User: The target is an ArsR family transcriptional regulator from Seleniivibrio.

Target sequence: MTQLDSAVEIIKSIADRNRMRILLMLNKRPMCVCELDAVLGIALSTISAHLKQMRSAGVITSEKDGRWVIYRISDDTSIRTIVSSLSGQLYDDTQVVEDLKMIDGISREECAKK

Starting binder sequence: NRERIEKLYDYAMNGQLDELRKELKDFIKIVLKKDKEKMKSYLEALEDADKEEMMAIIQALEAEVKKQQ

Structure prediction before any mutation:
Amino acid sequence: MTQLDSAVEIIKSIADRNRMRILLMLNKRPMCVCELDAVLGIALSTISAHLKQMRSAGVITSEKDGRWVIYRISDDTSIRTIVSSLSGQLYDDTQVVEDLKMIDGISREECAKK
Amino acid sequence: NRERIEKLYDYAMNGQLDELRKELKDFIKIVLKKDKEKMKSYLEALEDADKEEMMAIIQALEAEVKKQQ
């Protein structure tokens, strides 16, 4: 896979309204699926497919923390530069502001209890 | 339900992925029997899921169980 092909796959993986929301939420902090679901309120199969696409393109990574699967933005410098630029462009977008505010009130432990 | 949840995590920790998939599928049908649309969504997410994806489904399902209590 060429550098050009990889760049295209990265952009494709985030070129969706809900995938952009996921990206910017994960930019604030690592999150599990139940936390993402609490904000997005969409079908689990859709969230799962979004995360698979973003992970396959190398935009996000996942790791196990006990029983929790935690998603986070990749450490790749190219990815972080792209995310930073998008964050700066969207910092006052109504939906993004609301999403990031909701994250402050959510935890993986609280999700398991709900 | 707690016993079934622990069994699922045991299968995942032991790498028993065929057993995990089968038991998780059955548990989804039990927990979400009254919400066919949500059940379909969970079963679709389980299709071709790898270990980490199945663990994420368990976490989501655990939250659904607690909503019903």
């Amino acid at each position: 896979m060429t550098q050009l092909d990889s760049a295209v796959e990265i952009i494709k993986s985030i070129a969706d309204r809900n995938r952009m929301r996921i990206l910017l939420m994960l930019n604030k902090r690592p999150m599990c699926v139940c936390e993402l679901d609490a904000v997005l309120g969409i079908a689990l199969s859709t969230i799962s497919a979004h995360l698979k696409q973003m992970r396959s393109a190398g935009v996000i990574t996942s790791e196990k923390d006990g029983r929790w699967v935690i998603y986070r933005i990749s450490d790749d410098t190219s990815i972080r530069t792209i995310v930073s630029s998008l964050s700066g462009q969207l910092y006052d977008d109504t939906q993004v502001v609301e999403d990031l505010k909701m994250i402050d009130g959510i935890s993986r432990e609280e999700c398991a209890k709900k | 339900n707690r016993e079934r949840i622990e069994k699922l995590y045991d299968y995942a920790m032991n790498g028993q992925l065929d057993e995990l998939r089968k038991e998780l599928k059955d548990f989804i049908k039990i927990v979400l029997k009254k919400d066919k649309e949500k059940m379909k969504s969970y079963l679709e997410a389980l299709e071709d899921a790898d270990k980490e994806e199945m663990m994420a489904i368990i976490q989501a399902l655990e939250a659904e169980v607690k909503k019903q209590q």

Model: All structures here are computed, so every effect on binding is a prediction rather than a measurement.

User: What does Gln59→Leu do in the binder?

Model: Predicted affinity is lower. Gln59 rests against the target's Trp68, whereas the leucine variant cannot be placed reliably on the target. Leucine could suit an aromatic neighbor, so the loss of the polar amide may be the problem. The starting design remains the parent sequence.

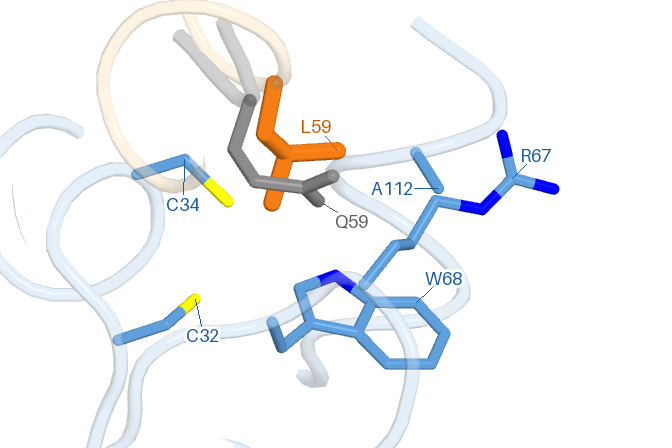
Gln59→Leu near target Arg67 and Trp68, with the old side chain gray, the new one orange and target residues blue. The close-ups each come from a single predicted structure, whose polar contacts are dashed; the description keeps to bonds found in a majority of the models.

User: And Ser41→Leu?

Model: This gives lower predicted affinity. Ser41, in the binder's third helix, hydrogen-bonds to the backbone of target Leu44 and Ser45, and to the Ser45 side chain. Leucine's side chain cannot form such bonds, which may be why no dependable binding mode emerges. Serine stays.

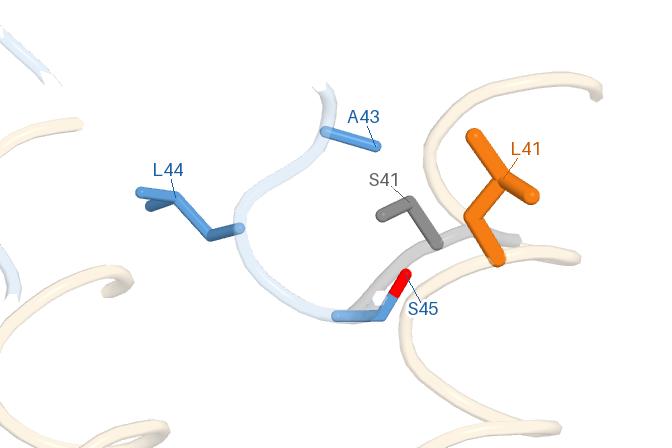
Ser41→Leu beside target Ala43, Leu44 and Ser45.

User: What about Tyr42→Val/Met55→Tyr?

Model: Predicted affinity is lower for the pair, and it is dropped. In the parent sequence, Tyr42 lies against target Leu44, and Met55 against target Lys64 and Arg67. One side chain shrinks while the other becomes a rigid ring, but the variant's placement is uncertain and neither substitution can be singled out.

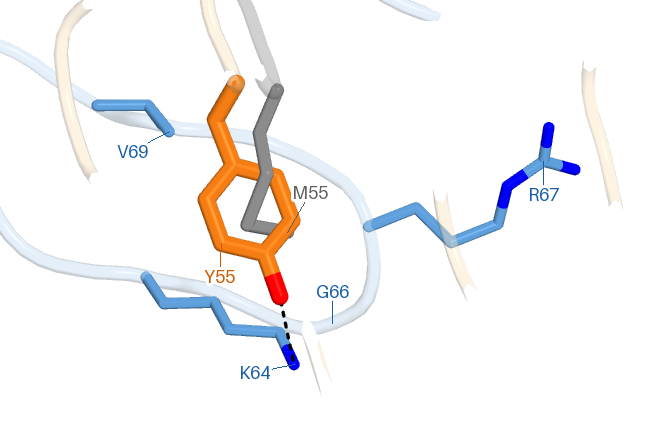
Met55→Tyr near target Lys64, Arg67 and Val69.

User: How does Tyr42→Glu fare?

Model: It comes out with lower predicted affinity and no trustworthy bound structure. A charged carboxylate is probably a poor replacement for an aromatic ring against the target's hydrophobic Leu44, so tyrosine stays.

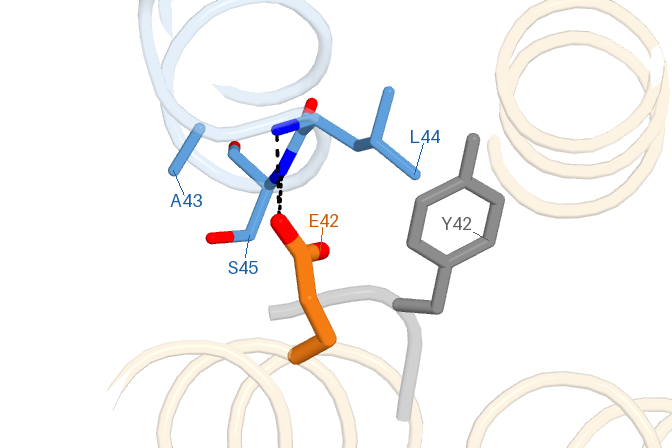
Tyr42→Glu near target Ala43, Leu44 and Ser45.

User: What happens with Ala45→Arg?

Model: Predicted affinity is lower. The binder's Ala45 tucks against target Leu44 and Ser45. Arginine's contacts cannot be read from its uncertain model, but a long side chain plausibly lacks room where a methyl group fits. The parent sequence is unchanged.

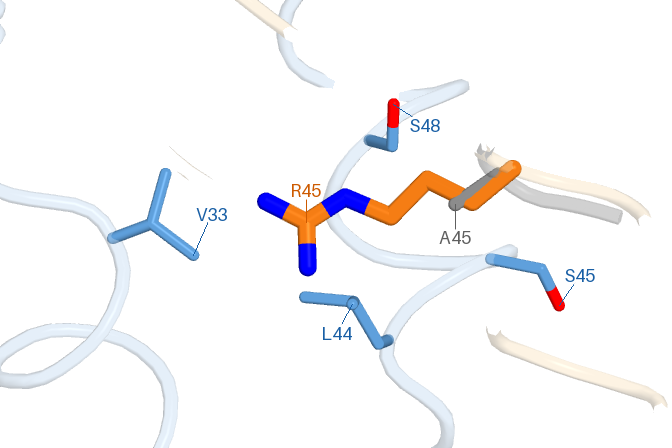
Ala45→Arg, laid onto the earlier design's pose, near target Leu44, Ser45 and Ser48.

User: And Ala56→Asn?

Model: Predicted affinity is much higher. Ala56, in the binder's fourth helix, touches only target Val33. Asparagine keeps that contact, reaches target Val69 and hydrogen-bonds to target Tyr71. It seems long enough to fill the space beside the valines while offering the tyrosine a polar partner. This variant becomes the parent sequence.

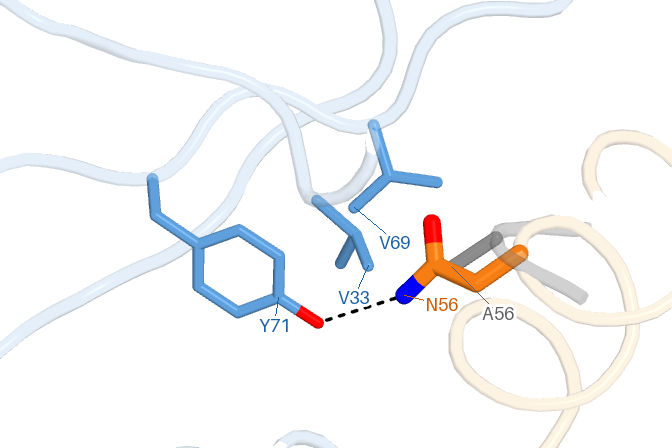
Ala56→Asn with target Val33, Val69 and Tyr71.

User: What does Glu53→Val do?

Model: It leaves predicted affinity far lower. Glu53 forms salt bridges with target Lys52 and Arg55, while valine only grazes target Ser48. The binder's Glu52 gains contact with target Tyr71, and its Gln59 bonds to the target's Arg67 backbone, but these apparently cannot make up for the lost charge pairing. Glutamate stays.

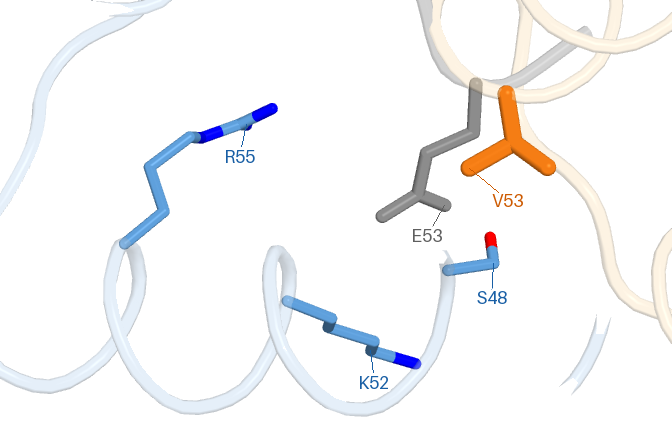
Glu53→Val near target Ser48, Lys52 and Arg55.

User: How about Tyr9→Trp?

Model: Predicted affinity is higher. Both rings, on the binder's first helix, lie against target Arg67, but the larger indole may offer the arginine a better surface. The binder's Gln59 also gains a hydrogen bond to that arginine's backbone. Trp9 joins the parent sequence.

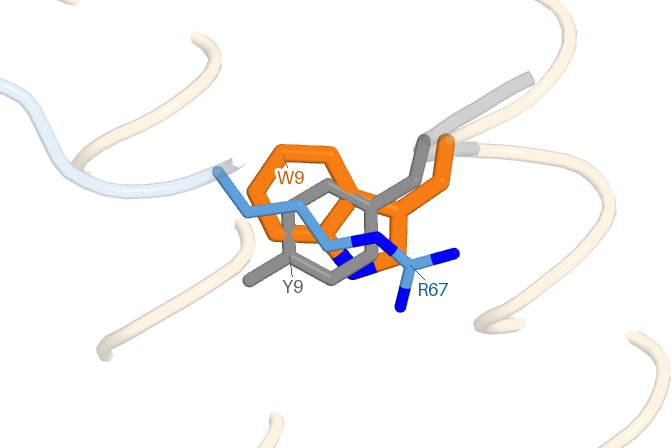
Tyr9→Trp beside target Arg67.

User: And Gln59→Arg?

Model: The result is lower predicted affinity. Arginine preserves glutamine's hydrogen bond to the target's Arg67 backbone and its contact with target Trp68, and adds packing against Arg67. Elsewhere, binder Glu52 reaches target Tyr71, and binder Lys66 bonds to the backbone of target Lys113. These gains don't explain the decline, though adjacent positive charges might contribute. Gln59 is retained.

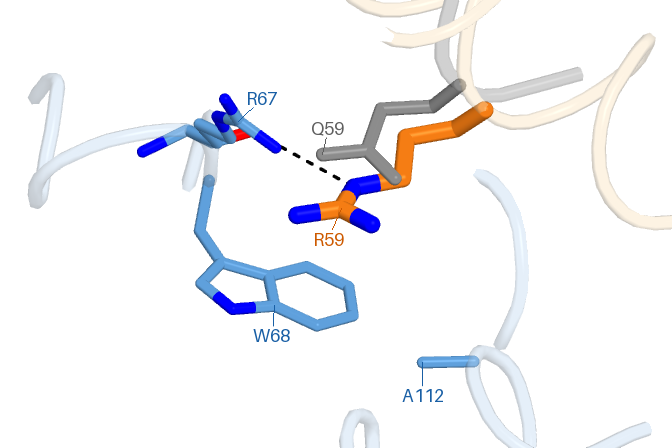
Gln59→Arg near target Arg67, Trp68 and Ala112.

User: What comes of Met13→Asp/Ser41→Asp?

Model: Together they give higher predicted affinity and are carried forward. Met13 only brushes target Gly66 and Arg67, and Asp13 has no lasting contact. Asp41 keeps serine's hydrogen bonds and adds packing against target Ala43 and Leu44. A carboxylate suits the exposed backbone NH groups at the start of a helix, as here on the target, but neither substitution is tested alone, so the credit cannot be assigned.

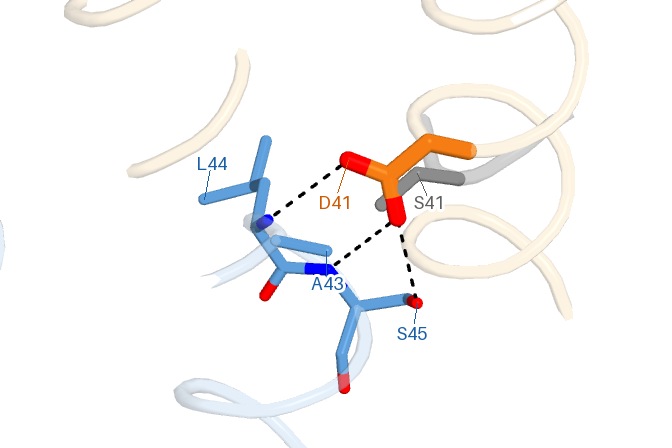
Ser41→Asp with target Ala43, Leu44 and Ser45.

User: What does Gln59→Arg do in this parent sequence?

Model: Predicted affinity is about the same. Arg59 again keeps glutamine's contacts and leans on target Arg67. This time the binder's Asp10 and Asp13 form salt bridges with Arg67, perhaps easing repulsion, while its Asn56 loses contact with target Val69. The substitution is not adopted.

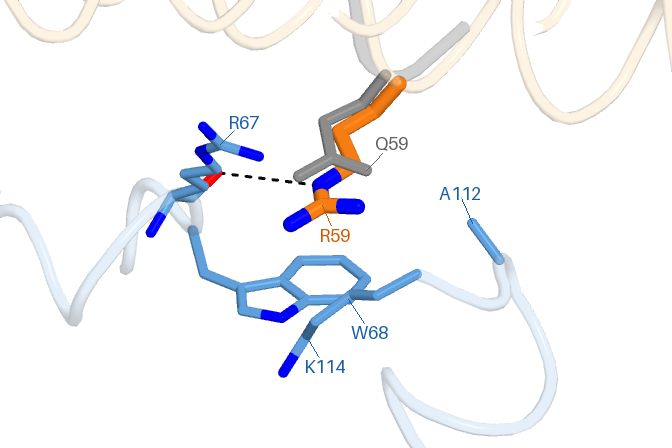
Gln59→Arg near target Arg67, Trp68 and Lys114.

User: And Ala45→Phe?

Model: Predicted affinity is much lower. Phenylalanine touches target Ser45 and Ser48 but gives up alanine's contact with target Leu44. Binder Asp41 also loses its packing on target Ala43 and Leu44, and binder Glu44 slips off target Ser45. The ring seems to wedge the helices apart, which fits the arginine result at this position. Alanine stays.

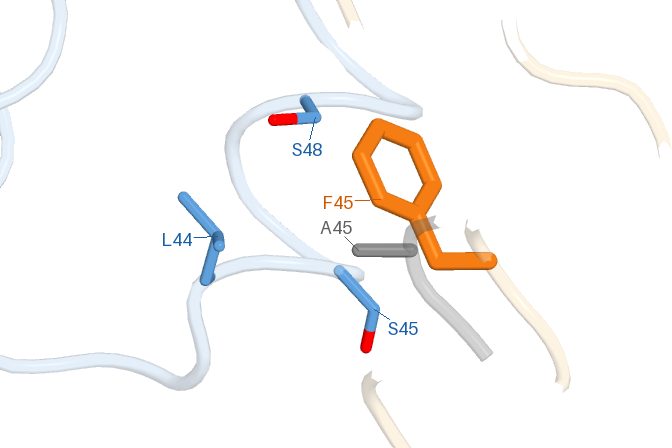
Ala45→Phe near target Leu44, Ser45 and Ser48.

User: What about Glu44→Ala?

Model: There is little change in predicted affinity. The binder's Glu44 rests on target Ser45, which alanine scarcely reaches, and binder Lys67 picks up a contact with target Lys114. The glutamate appears dispensable, but with no gain the parent sequence stands.

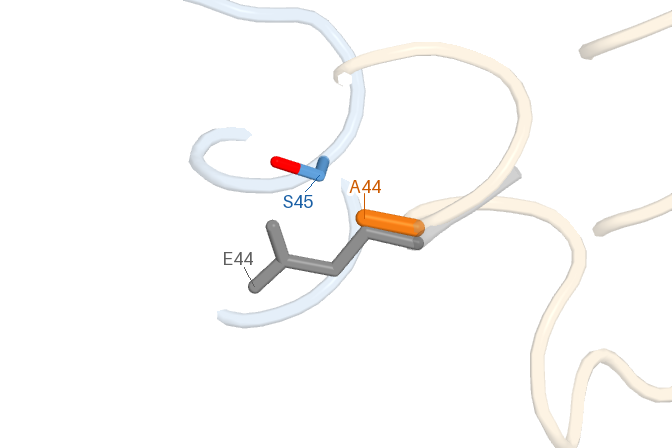
Glu44→Ala beside target Ser45.

User: How does Gln59→Arg/Ala63→Ile fare?

Model: Predicted affinity holds roughly level, so neither is kept. Arg59 matches glutamine's contacts with target Arg67 and Trp68. As before, binder Asp10 and Asp13 pair with Arg67, and binder Asn56 leaves target Val69. Ala63 just skims target Lys114, and isoleucine adds only glancing contact with target Cys34 and Cys111, probably too little to matter.

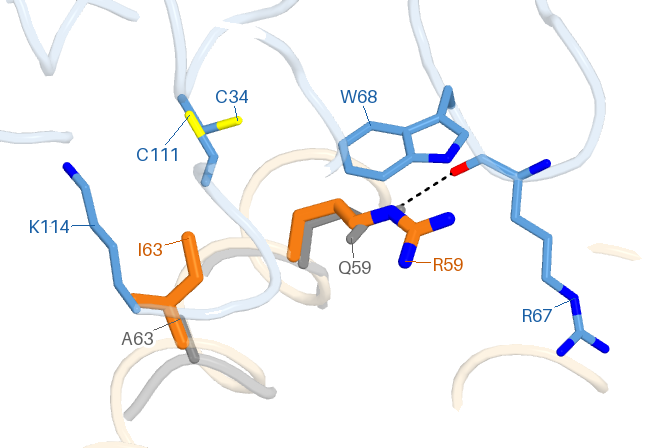
Gln59→Arg/Ala63→Ile near target Cys34, Arg67, Trp68, Cys111 and Lys114.

User: And Tyr42→Asn/Asn56→Val?

Model: This pair has far lower predicted affinity, and no convincing complex is modeled. It removes both the ring that covers target Leu44 and the amide that bonds to target Tyr71. Earlier variants suggest both matter, but their shares in this loss are unknown. Tyr42 and Asn56 stay.

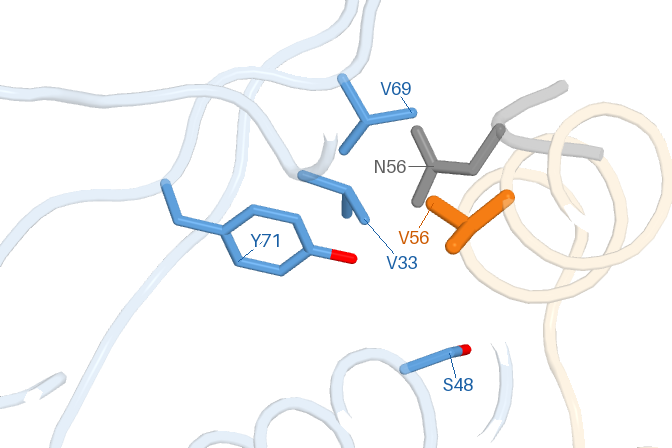
Asn56→Val near target Val33, Val69 and Tyr71.

User: What does Glu52→Asp/Ala60→Met do?

Model: Predicted affinity is essentially unchanged. Asp52 keeps glutamate's salt bridge to target Arg55 and its contact with target Val69, trading a hydrogen bond to target Ser62 for a salt bridge to target Lys64. Ala60 hardly reaches target Leu44, whereas methionine packs against it and target Val33, Cys34 and Asp37. However, binder Glu53 loses its pairing with Arg55, and binder Asn56 its contact with Val69. Gains and losses may cancel, and the pair is set aside.

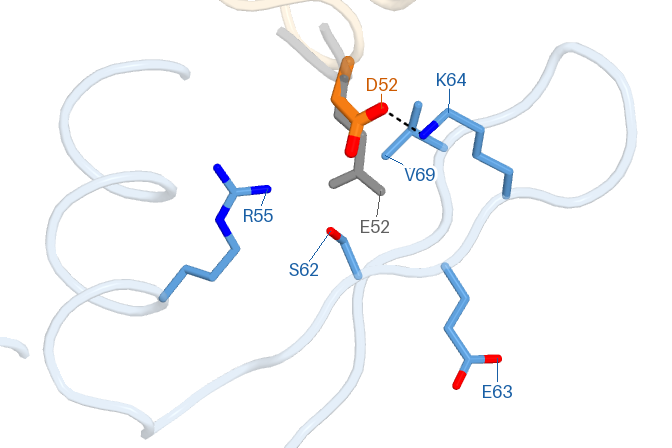
Glu52→Asp near target Arg55, Ser62, Lys64 and Val69.

User: And Ala60→Met alone?

Model: Again, predicted affinity barely moves. Methionine makes the same new contacts, and binder Asn56 again loses target Val69, so the added bulk may cost as much as it brings. This also suggests that Asp52 is roughly neutral in the previous variant. Ala60 remains.

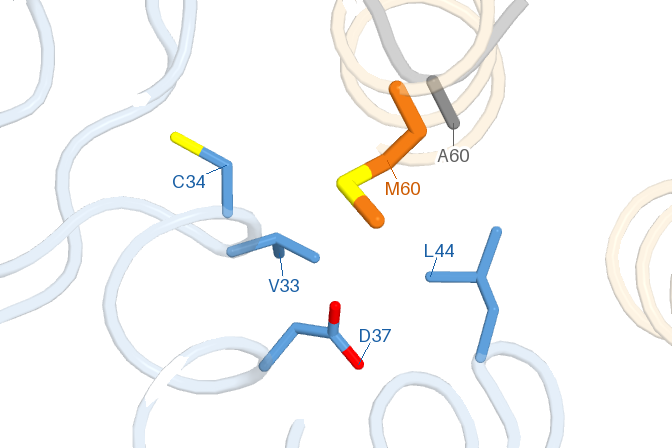
Ala60→Met among target Val33, Cys34, Asp37 and Leu44.

User: How about Glu64→Gln?

Model: It makes no real difference to predicted affinity. Neither side chain at this binder position stays in touch with the target, so removing the charge probably has little to disturb. The parent sequence is kept.

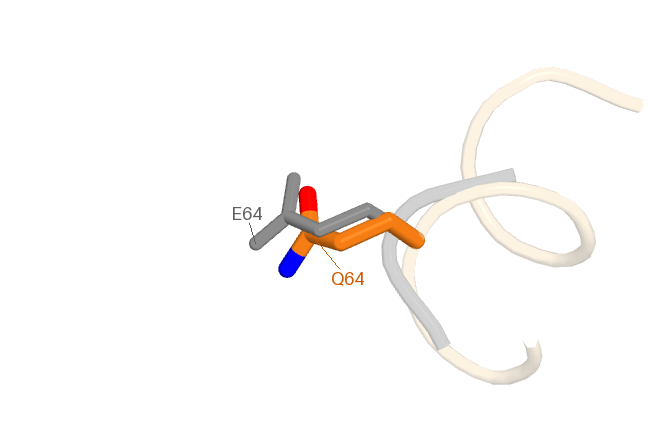
Glu64→Gln, with no target residue close enough to be drawn.

User: And Lys66→Asn?

Model: Predicted affinity stays about where it is. The binder's Lys66 grazes target Ala112, and asparagine lightly touches Ala112 and Lys113. Both seem peripheral, and the substitution is not taken up.

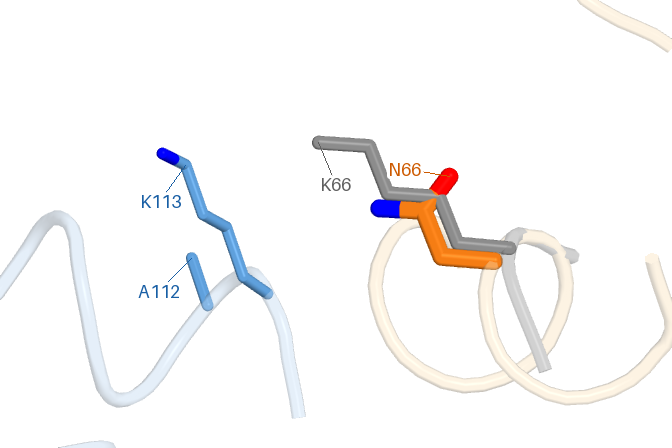
Lys66→Asn near target Ala112 and Lys113.

User: Which design comes out best, and what does this target want from a binder?

Model: The best carries Tyr9→Trp/Met13→Asp/Ser41→Asp/Ala56→Asn. Its predicted affinity is far higher than the starting design's, and its interface is modeled with confidence.

Final binder sequence: NRERIEKLWDYADNGQLDELRKELKDFIKIVLKKDKEKMKDYLEALEDADKEEMMNIIQALEAEVKKQQ

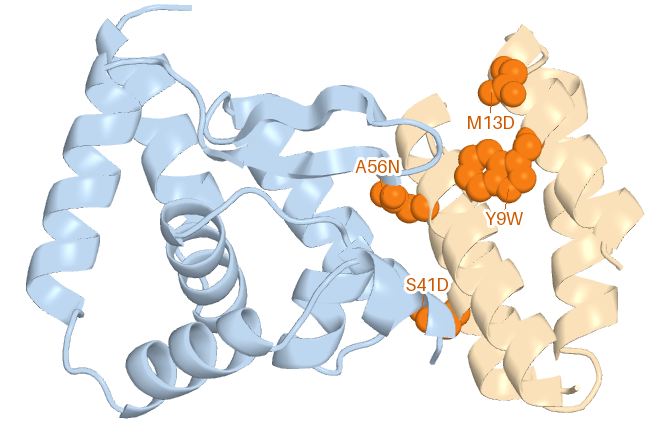
The final complex, with the target pale blue, the binder pale orange and side chains that differ from the start as orange spheres.

On the binder's fourth helix, the predictions favor asparagine at 56, reaching target Val33, Val69 and Tyr71, and an acidic residue at 53, facing target Lys52 and Arg55. Binder position 52 appears to accept either acid. Glutamine suits 59, where leucine lowers predicted affinity and arginine at best matches it. On the first helix, tryptophan at 9 is preferred to tyrosine against target Arg67.

Around target Leu44 and Ser45, the predictions favor a small hydrogen-bonding side chain at binder position 41, tyrosine at 42 and alanine at 45. Aspartate at 41 is supported only together with Asp13. The substitutions tried at binder positions 44, 60, 63, 64 and 66 bring no predicted gain. The main things to avoid are bulk at 45, an acid at 42, and hydrophobic replacements for the polar side chains at 41, 53 and 59.